# Residue replacements in a nanobody against a DUF5753 protein

The starting design was a 126-residue nanobody modelled against a largely helical surface of a DUF5753 domain-containing protein from Nonomuraea.

Target sequence, possibly a single domain of the protein: MDRAEQDGYFGGMVMLGCDLDALRVMFPGWSFFVSDEGVFYATRRGAQLSYAEIAAGLHQTVSGDDPATIAAALQDQARMAVMA

Starting nanobody: QVQLQESGGGLVQAGGSLRLSCAASGRTFSIDSTGWYRQAPGKEREFVATITSLGITLYADSVKGRFTISRDNAKNTVYLQMNSLKPEDTAVYYCAAITRFGPSSSVRDADSYQYWGQGTQVTVSS

A model of the two together, with the target as the first chain:
């Protein structure tokens, strides 16, 4: 959302550099949701990971308490996938 | 290996501003997030702000609206612009980097950061 107007929005505020929609755009291979406790989850779309991929450190699902944590986790997963 | 070097600390009057820099060298492609922590005498190290390699930021509540974290990818440098400084901001400020992200890692958790700079002193006089 609107962060184009990051600071000047009046009534009905939204903002920022990392909400769930932004993560979906940046990481289209992942499906995102938030639990009742506010924890962010991302699960890989498509076929299940092979045993070799899992052994290399790839995870089917990652989680975190804030959008920056999830973004860092997904970037790390992407780097590991290239090396695997 | 990643090396981090802070600069920009100093003495400033309350209400003033400083900009800290964190220059990274070595295997900088492996950095997932670069953050700032601070430690005042007799206190535990405290999260201040972090920015991911994709530009996503997070701030401690105590600094929101006053501090801005940013990055210059061409220089491998992360900045912390600190405005409206208060005596309570007095601390040694440390730059830190995450290069491996495990299942229990969090950008708010100092234990998630593998590389740390030496620190730069910020002193805010009243």
């Amino acid at each position: 959302m609107d962060r184009a107007e990051q600071d000047g929005y009046f009534g009905g505020m939204v903002m920022l550099g990392c909400d769930l929609d932004a993560l979906r755009v940046m990481f289209p291979g992942w499906s995102f949701f938030v639990s009742d406790e506010g924890v962010f989850y991302a699960t890989r779309r498509g076929a299940q990971l092979s045993y070799a991929e899992i052994a290399a450190g790839l995870h089917q699902t990652v989680s975190g308490d804030d959008p920056a944590t999830i973004a860092a986790a997904l970037q790390d997963q992407a780097r590991m996938a290239v090396m695997a | 290996q990643v090396q981090l070097q802070e600069s920009g600390g100093g003495l400033v009057q309350a209400g003033g501003s400083l900009r800290l820099s964190c220059a990274a060298s070595g295997r900088t492609f492996s950095i997932d997030s670069t953050g700032w922590y601070r430690q005042a005498p007799g206190k535990e190290r405290e999260f201040v702000a972090t920015i991911t390699s994709l530009g996503i930021t997070l701030y401690a509540d105590s600094v929101k609206g006053r501090f801005t974290i940013s990055r210059d990818n061409a220089k491998n440098t992360v900045y912390l612009q600190m405005n409206s400084l208060k005596p309570e901001d007095t601390a040694v400020y440390y730059c830190a980097a995450i290069t491996r992200f495990g299942p229990s890692s969090s950008v708010r958790d100092a234990d998630s950061y593998q590389y740390w700079g030496q620190g730069t002193q910020v002193t805010v006089s009243s």

Residues were numbered sequentially along each chain, without an antibody numbering scheme. All structures and binding effects were computed predictions rather than measurements.

All three binding loops met the target. In CDR1, S30 and D32 engaged target R79. In CDR2, T52, L54 and I56 covered target M26, F27 and A68, with L58 against target D66. In CDR3, F101, S106 and V107 lay along the target helix bearing T69, and R108 formed a salt bridge with target D66. Each variant was made from the best design so far, termed the parent sequence.

## CDR1 and CDR3 along the target helix

The first variant carried D32→N. The aspartate had packed on target A72 and D76, close to the latter's negative charge, and formed a salt bridge with target R79. The computed verdict was a loss. No reliable pose emerged, although losing the salt bridge may have outweighed any relief of repulsion in this parent sequence.

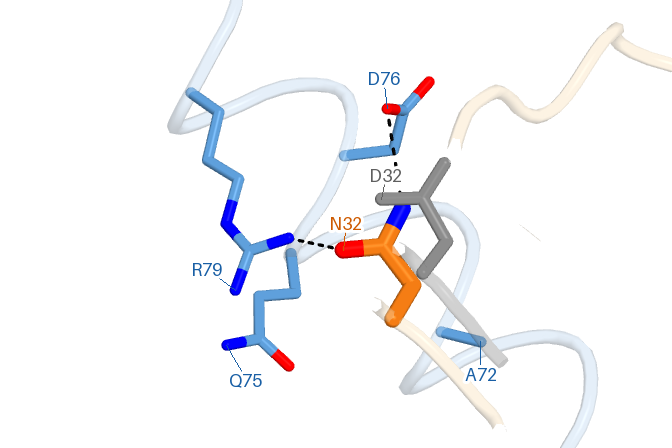
Binder D32→N, with the old side chain in gray, the new one in orange, and target A72, Q75, D76 and R79 in blue. Throughout, dashed lines are the polar contacts of just the one model drawn; the discussion ignores those that don't recur across predictions.

V107→Y replaced a valine that rested on target A68 and T69 and made a backbone hydrogen bond to the latter. Given this replacement, the binder was expected to bind far worse. It could not be placed with confidence, possibly because the ring was too bulky so close to the helix.

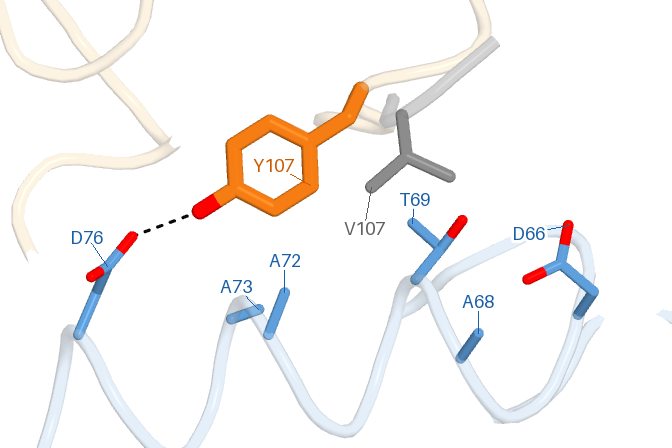
Binder V107→Y with target D66, A68, T69, A72, A73 and D76.

T99→D altered a CDR3 residue that only grazed target D76 and R79. In short, much weaker binding was predicted. The pose was uncertain, leaving repulsion from target D76 as one possible cause.

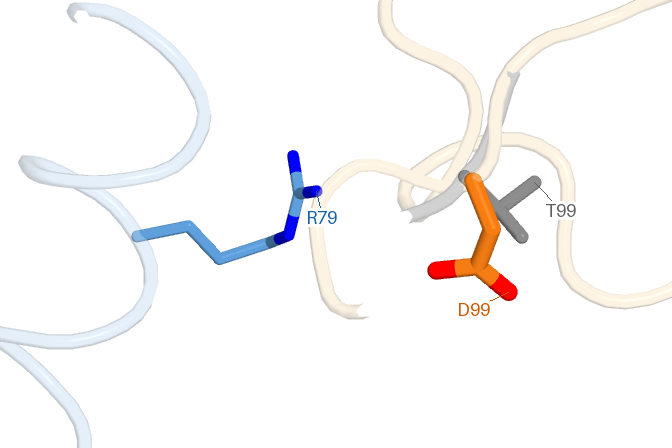
Binder T99→D, laid onto the parent pose, with target R79.

F101→T and S106→Y were made together. F101 had lain across target T69, A72, A73 and D76, and S106 had hydrogen-bonded to target T69. With both made, the binder was predicted to bind worse, and it found no dependable pose. Loss of the ring's broad packing was a plausible cause, but the two effects could not be separated.

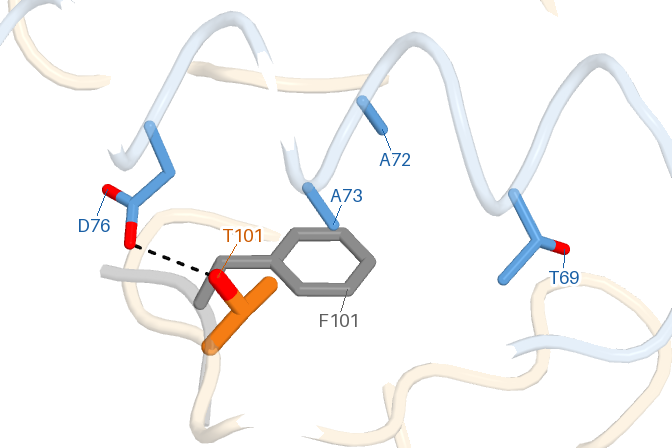
Binder F101→T with target T69, A72, A73 and D76.

G102→P changed a CDR3 glycine that had no persistent contact with the target. The predicted verdict was a gain, and this variant became the parent sequence. The proline made no lasting contact either, but binder T52, I56 and P103 gained packing on target A71, P67 and H59, respectively, while binder S106 lost its hydrogen bond to target T69. Proline restricts the backbone and may have held the loop in a shape that seated the binder better.

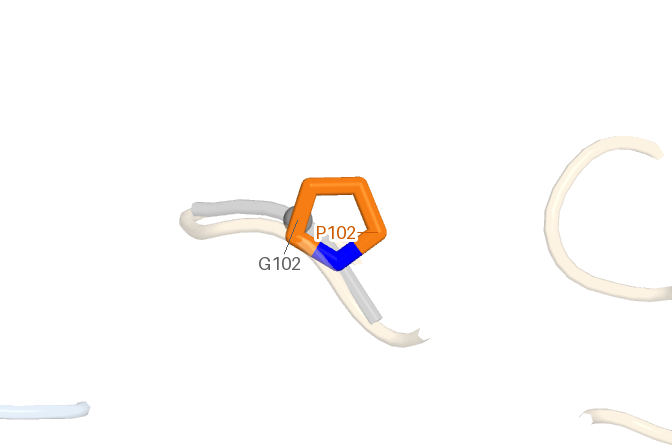
Binder G102→P, with no target residue close enough to be drawn.

## Around target D66

R100→H and S106→Y changed two lightly engaged CDR3 residues, the first brushing target D76 and the second target D66 and T69. A binder given this pair was expected to bind far worse. No clear pose was obtained. Tyrosine at 106 had now appeared in two unfavorable pairs, which suggested crowding without isolating it.

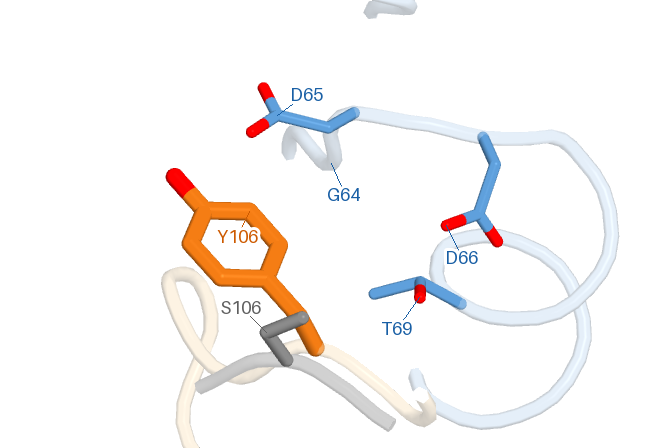
Binder S106→Y with target G64, D65, D66 and T69.

L58→D replaced the CDR2 leucine that leaned on target D66. The prediction, in brief, was much poorer binding. The new contacts were unresolved, but a carboxylate beside target D66 would probably have been repelled.

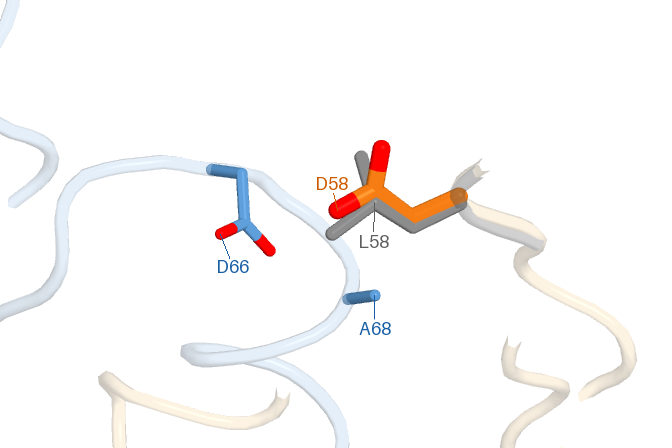
Binder L58→D, laid onto the parent pose, with target D66 and A68.

R27→I in CDR1 accompanied S106→G in CDR3. Binder R27 had no regular target partner, and S106 only skimmed target D66 and T69. Once these replacements were made, modelled binding was far worse, with no settled pose. The sparse original contacts did not explain so large an effect.

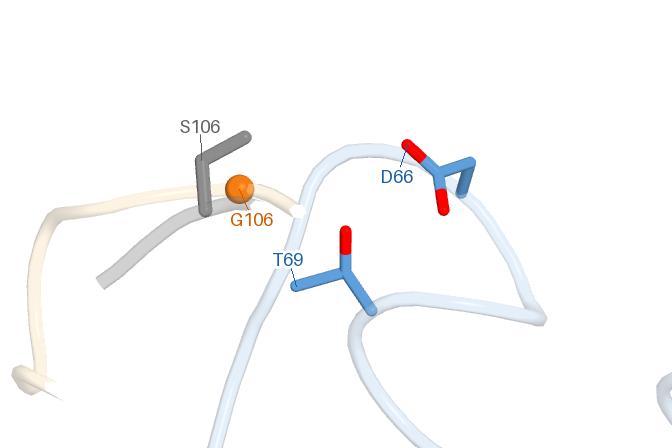
Binder S106→G with target D66 and T69.

## CDR2 and the edge of the site

T52→H was paired with R100→K. The CDR2 threonine had sat against target A68 and A71, while the arginine made glancing contact with target D76. The computed verdict was a large loss. H52 packed on target A71 and hydrogen-bonded to its backbone and to target Q75, K100 grazed target D76 and R79, and binder D32 lost its packing on target A72. The larger histidine may have disturbed the fit despite its new hydrogen bonds, although the lysine could also have contributed.

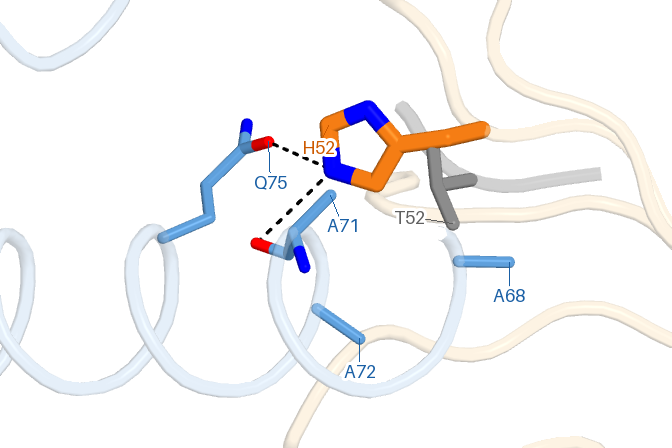
Binder T52→H with target A68, A71, A72 and Q75.

S30→Y changed a CDR1 residue whose backbone hydrogen-bonded to target R79. Given the tyrosine, the binder was expected to bind about as well as before, and the parent sequence was retained. Y30 kept the bond and added packing on target R79 and M83, so extra contact at this edge apparently counted for little.

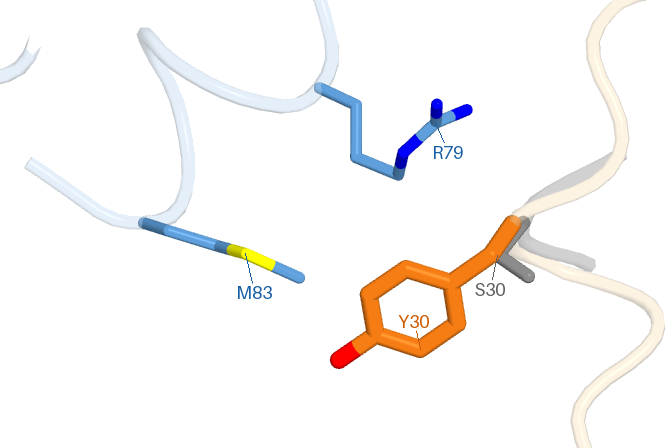
Binder S30→Y with target R79 and M83.

L54→Q and R100→N replaced a CDR2 leucine nestled against target M26 and F27 and the arginine that brushed target D76. In short, far weaker binding was predicted. No trustworthy pose resulted. A polar amide probably suited the hydrophobic patch poorly, though neither replacement was tested alone.

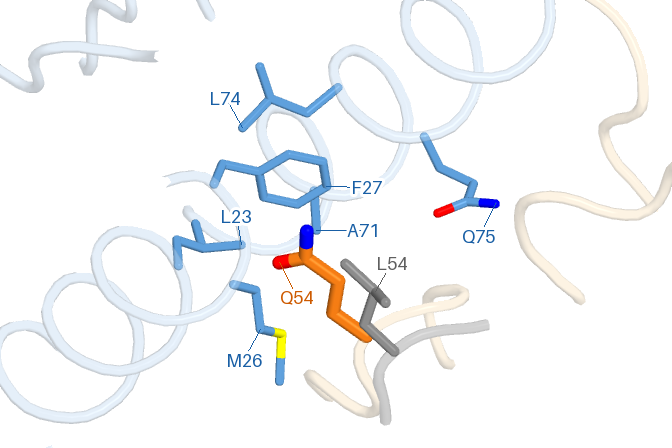
Binder L54→Q, laid onto the parent pose, with target L23, M26, F27, A71, L74 and Q75.

T57→V and L58→R altered CDR2 neighbors, the first just reaching target A68 and the second packed against target D66. With both in place, the binder was predicted to bind far worse, and its position was uncertain. Offering target D66 an opposite charge was not enough in this pair; the arginine's length or the valine may have interfered.

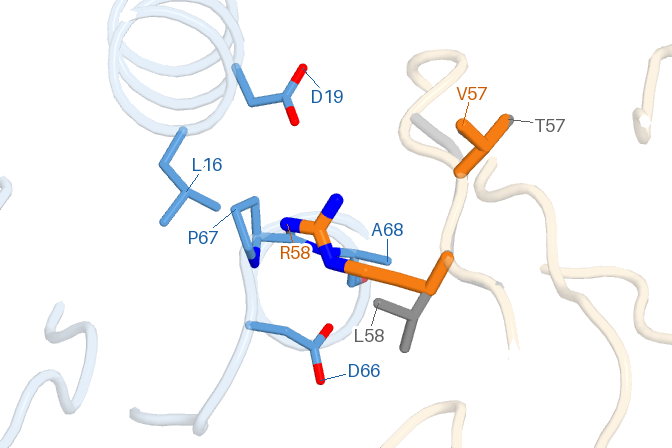
Binder L58→R and T57→V, laid onto the parent pose, with target L16, D19, D66, P67 and A68.

## The helix face around target A72 and D76

F101→Y added a hydroxyl to the ring that covered target T69, A72, A73 and D76. The modelled verdict was a large loss. The variant lacked a reliable pose, perhaps because this close-fitting surface offered neither room nor a partner for the polar group.

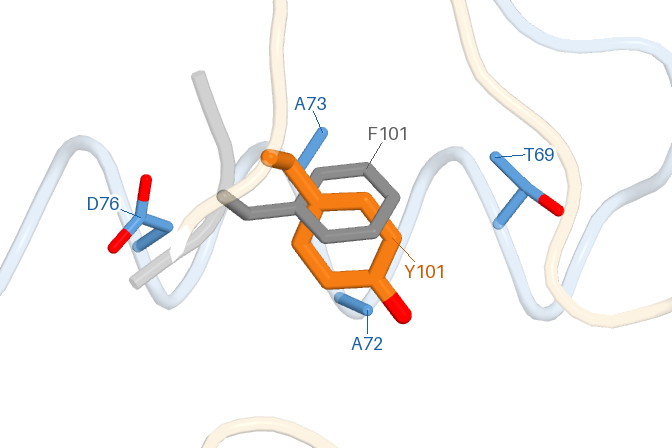
Binder F101→Y with target T69, A72, A73 and D76.

D32→P replaced the aspartate that touched target A72 and D76 and paired with target R79. Given proline here, the binder was expected to bind worse. The pose shifted, P32 retained only packing on target D76, and binder S30 lost its backbone hydrogen bond to target R79. Proline seemed to remove polar interactions while supplying none in return.

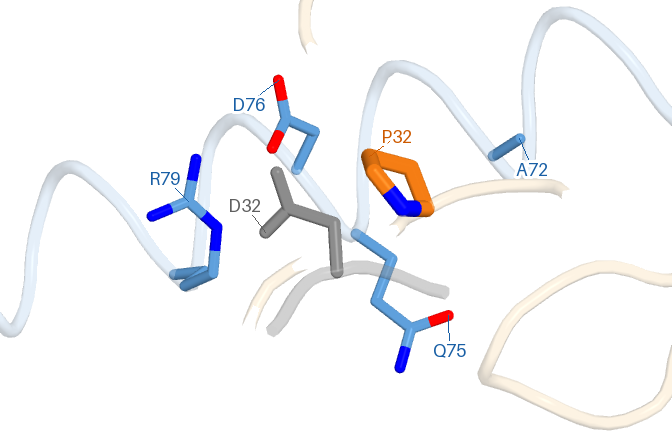
Binder D32→P with target A72, Q75, D76 and R79.

I31→Q changed the adjacent CDR1 residue, which had marginal contact with target R79. Put briefly, predicted binding was worse. Q31 had no stable target contact and the pose moved. Binder S30 lost its bond to target R79, and binder D32 drew away from target A72 and the charge of target D76. The isoleucine may have supported the loop's shape.

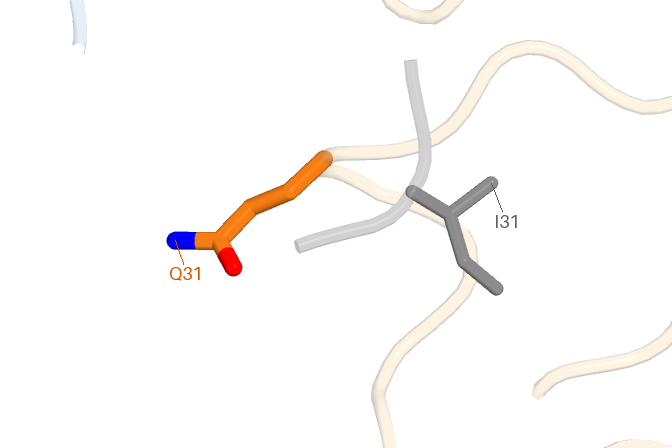
Binder I31→Q, with the old binder laid onto the new pose and no target residue close enough to be drawn.

S53→D was combined with T99→L. S53 lightly touched target Q75, and in this parent sequence the T99 backbone hydrogen-bonded to target R79. When both were made, computed binding was far worse, with no well-defined pose. Both variants that replaced T99 had fared poorly, hinting at a structural role, but the added charge at 53 could equally have been responsible here.

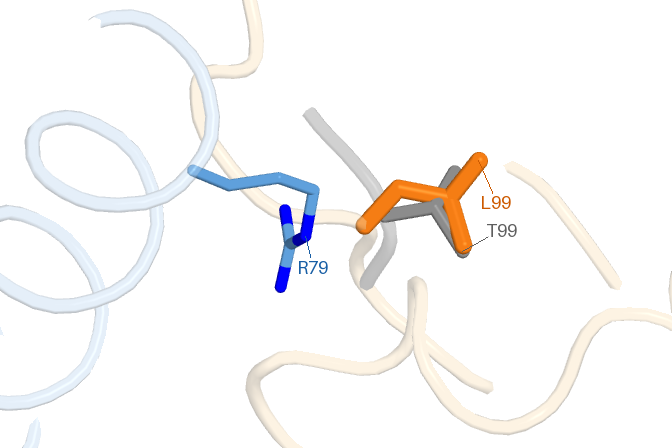
Binder T99→L, laid onto the parent pose, with target R79.

D32→N was made again, now in the parent sequence containing P102. The aspartate still packed on target A72 and D76, near the latter's like charge, and formed its salt bridge with target R79. The predicted verdict was a gain, and the replacement was carried forward. N32 packed on target A72 and Q75, hydrogen-bonding to the backbone of the former and through its own backbone to the latter. Binder T52 gained a bond to target Q75, while binder S30 lost its bond to target R79. Only G102→P distinguished this variant from the first, so the proline may have seated the binder where a neutral amide could find partners.

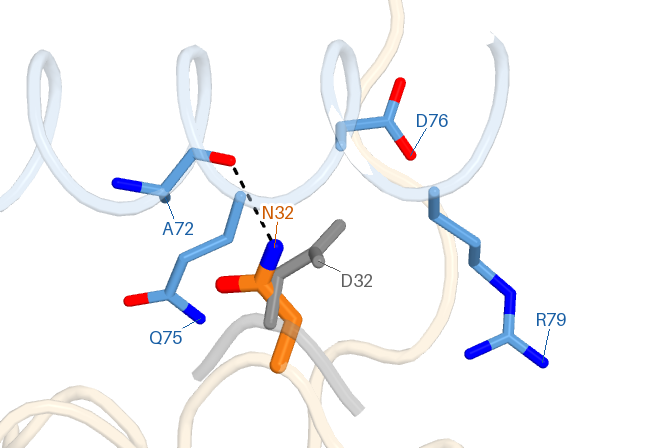
Binder D32→N with target A72, Q75, D76 and R79.

## The target loops at H59 and D66

L58→S and P103→H replaced residues that rested on target D66 and H59, respectively. Given this pair, the binder was expected to bind better, and both were kept. S58 hydrogen-bonded to target D66, H103 maintained packing on target H59, and binder S106 gained hydrogen bonds to target D65 and T69. A small hydroxyl plausibly suited the acidic loop, but neither replacement could be credited alone.

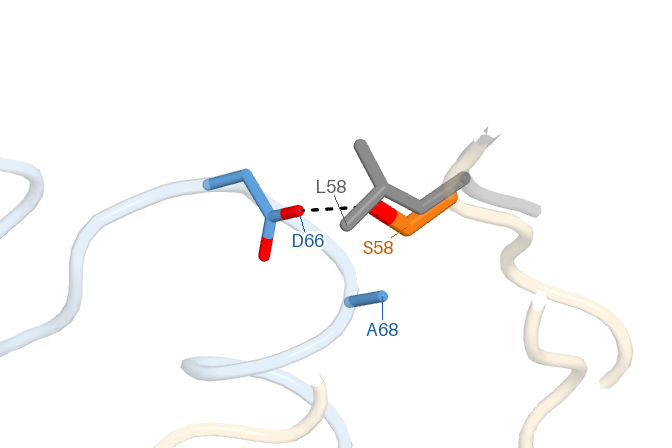
Binder L58→S with target D66 and A68.

## The interface as a whole

The best design combined D32→N, L58→S, G102→P and P103→H. It was predicted to bind far better than the starting design, with moderate confidence in its modelled interface.

Final nanobody: QVQLQESGGGLVQAGGSLRLSCAASGRTFSINSTGWYRQAPGKEREFVATITSLGITSYADSVKGRFTISRDNAKNTVYLQMNSLKPEDTAVYYCAAITRFPHSSSVRDADSYQYWGQGTQVTVSS

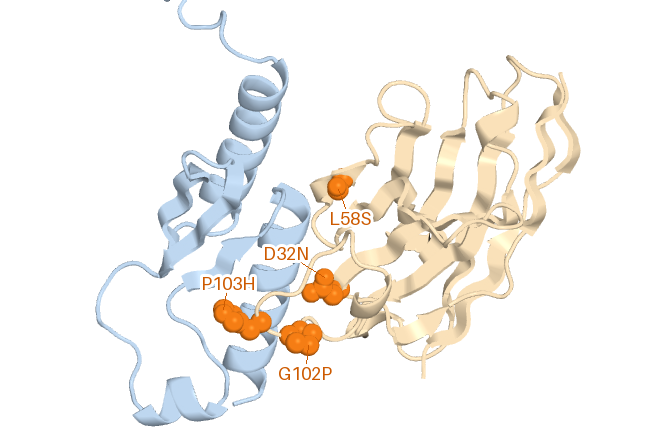
The final complex, with the target in pale blue, the binder in pale orange and the side chains that differ from the start as orange spheres.

The predictions favored a close-fitting nonpolar core, with binder F101 and V107 on the target's alanine-rich helix, binder L54 on target M26 and F27, and binder I56 on target L23, P67, A68 and A71. Around it they favored compact, neutral polar residues: binder N32, T52 and S53 hydrogen-bonded to target Q75, and binder S58 and S106 to target D66 and D65, respectively. Binder R100 and R108 supplied salt bridges to target D76 and D66, and binder H103 rested on target H59. Proline was preferred at 102 despite having no steady contact, and asparagine at 32 was favored only in its presence.

The predictions disfavored tyrosine at binder positions 101 and 107, aspartate at 58 and 99, glutamine at 31 and proline at 32. Less certainly, because the evidence came from paired replacements, they also argued against bulky side chains at 52 and 106, arginine at 58 and a polar residue at 54.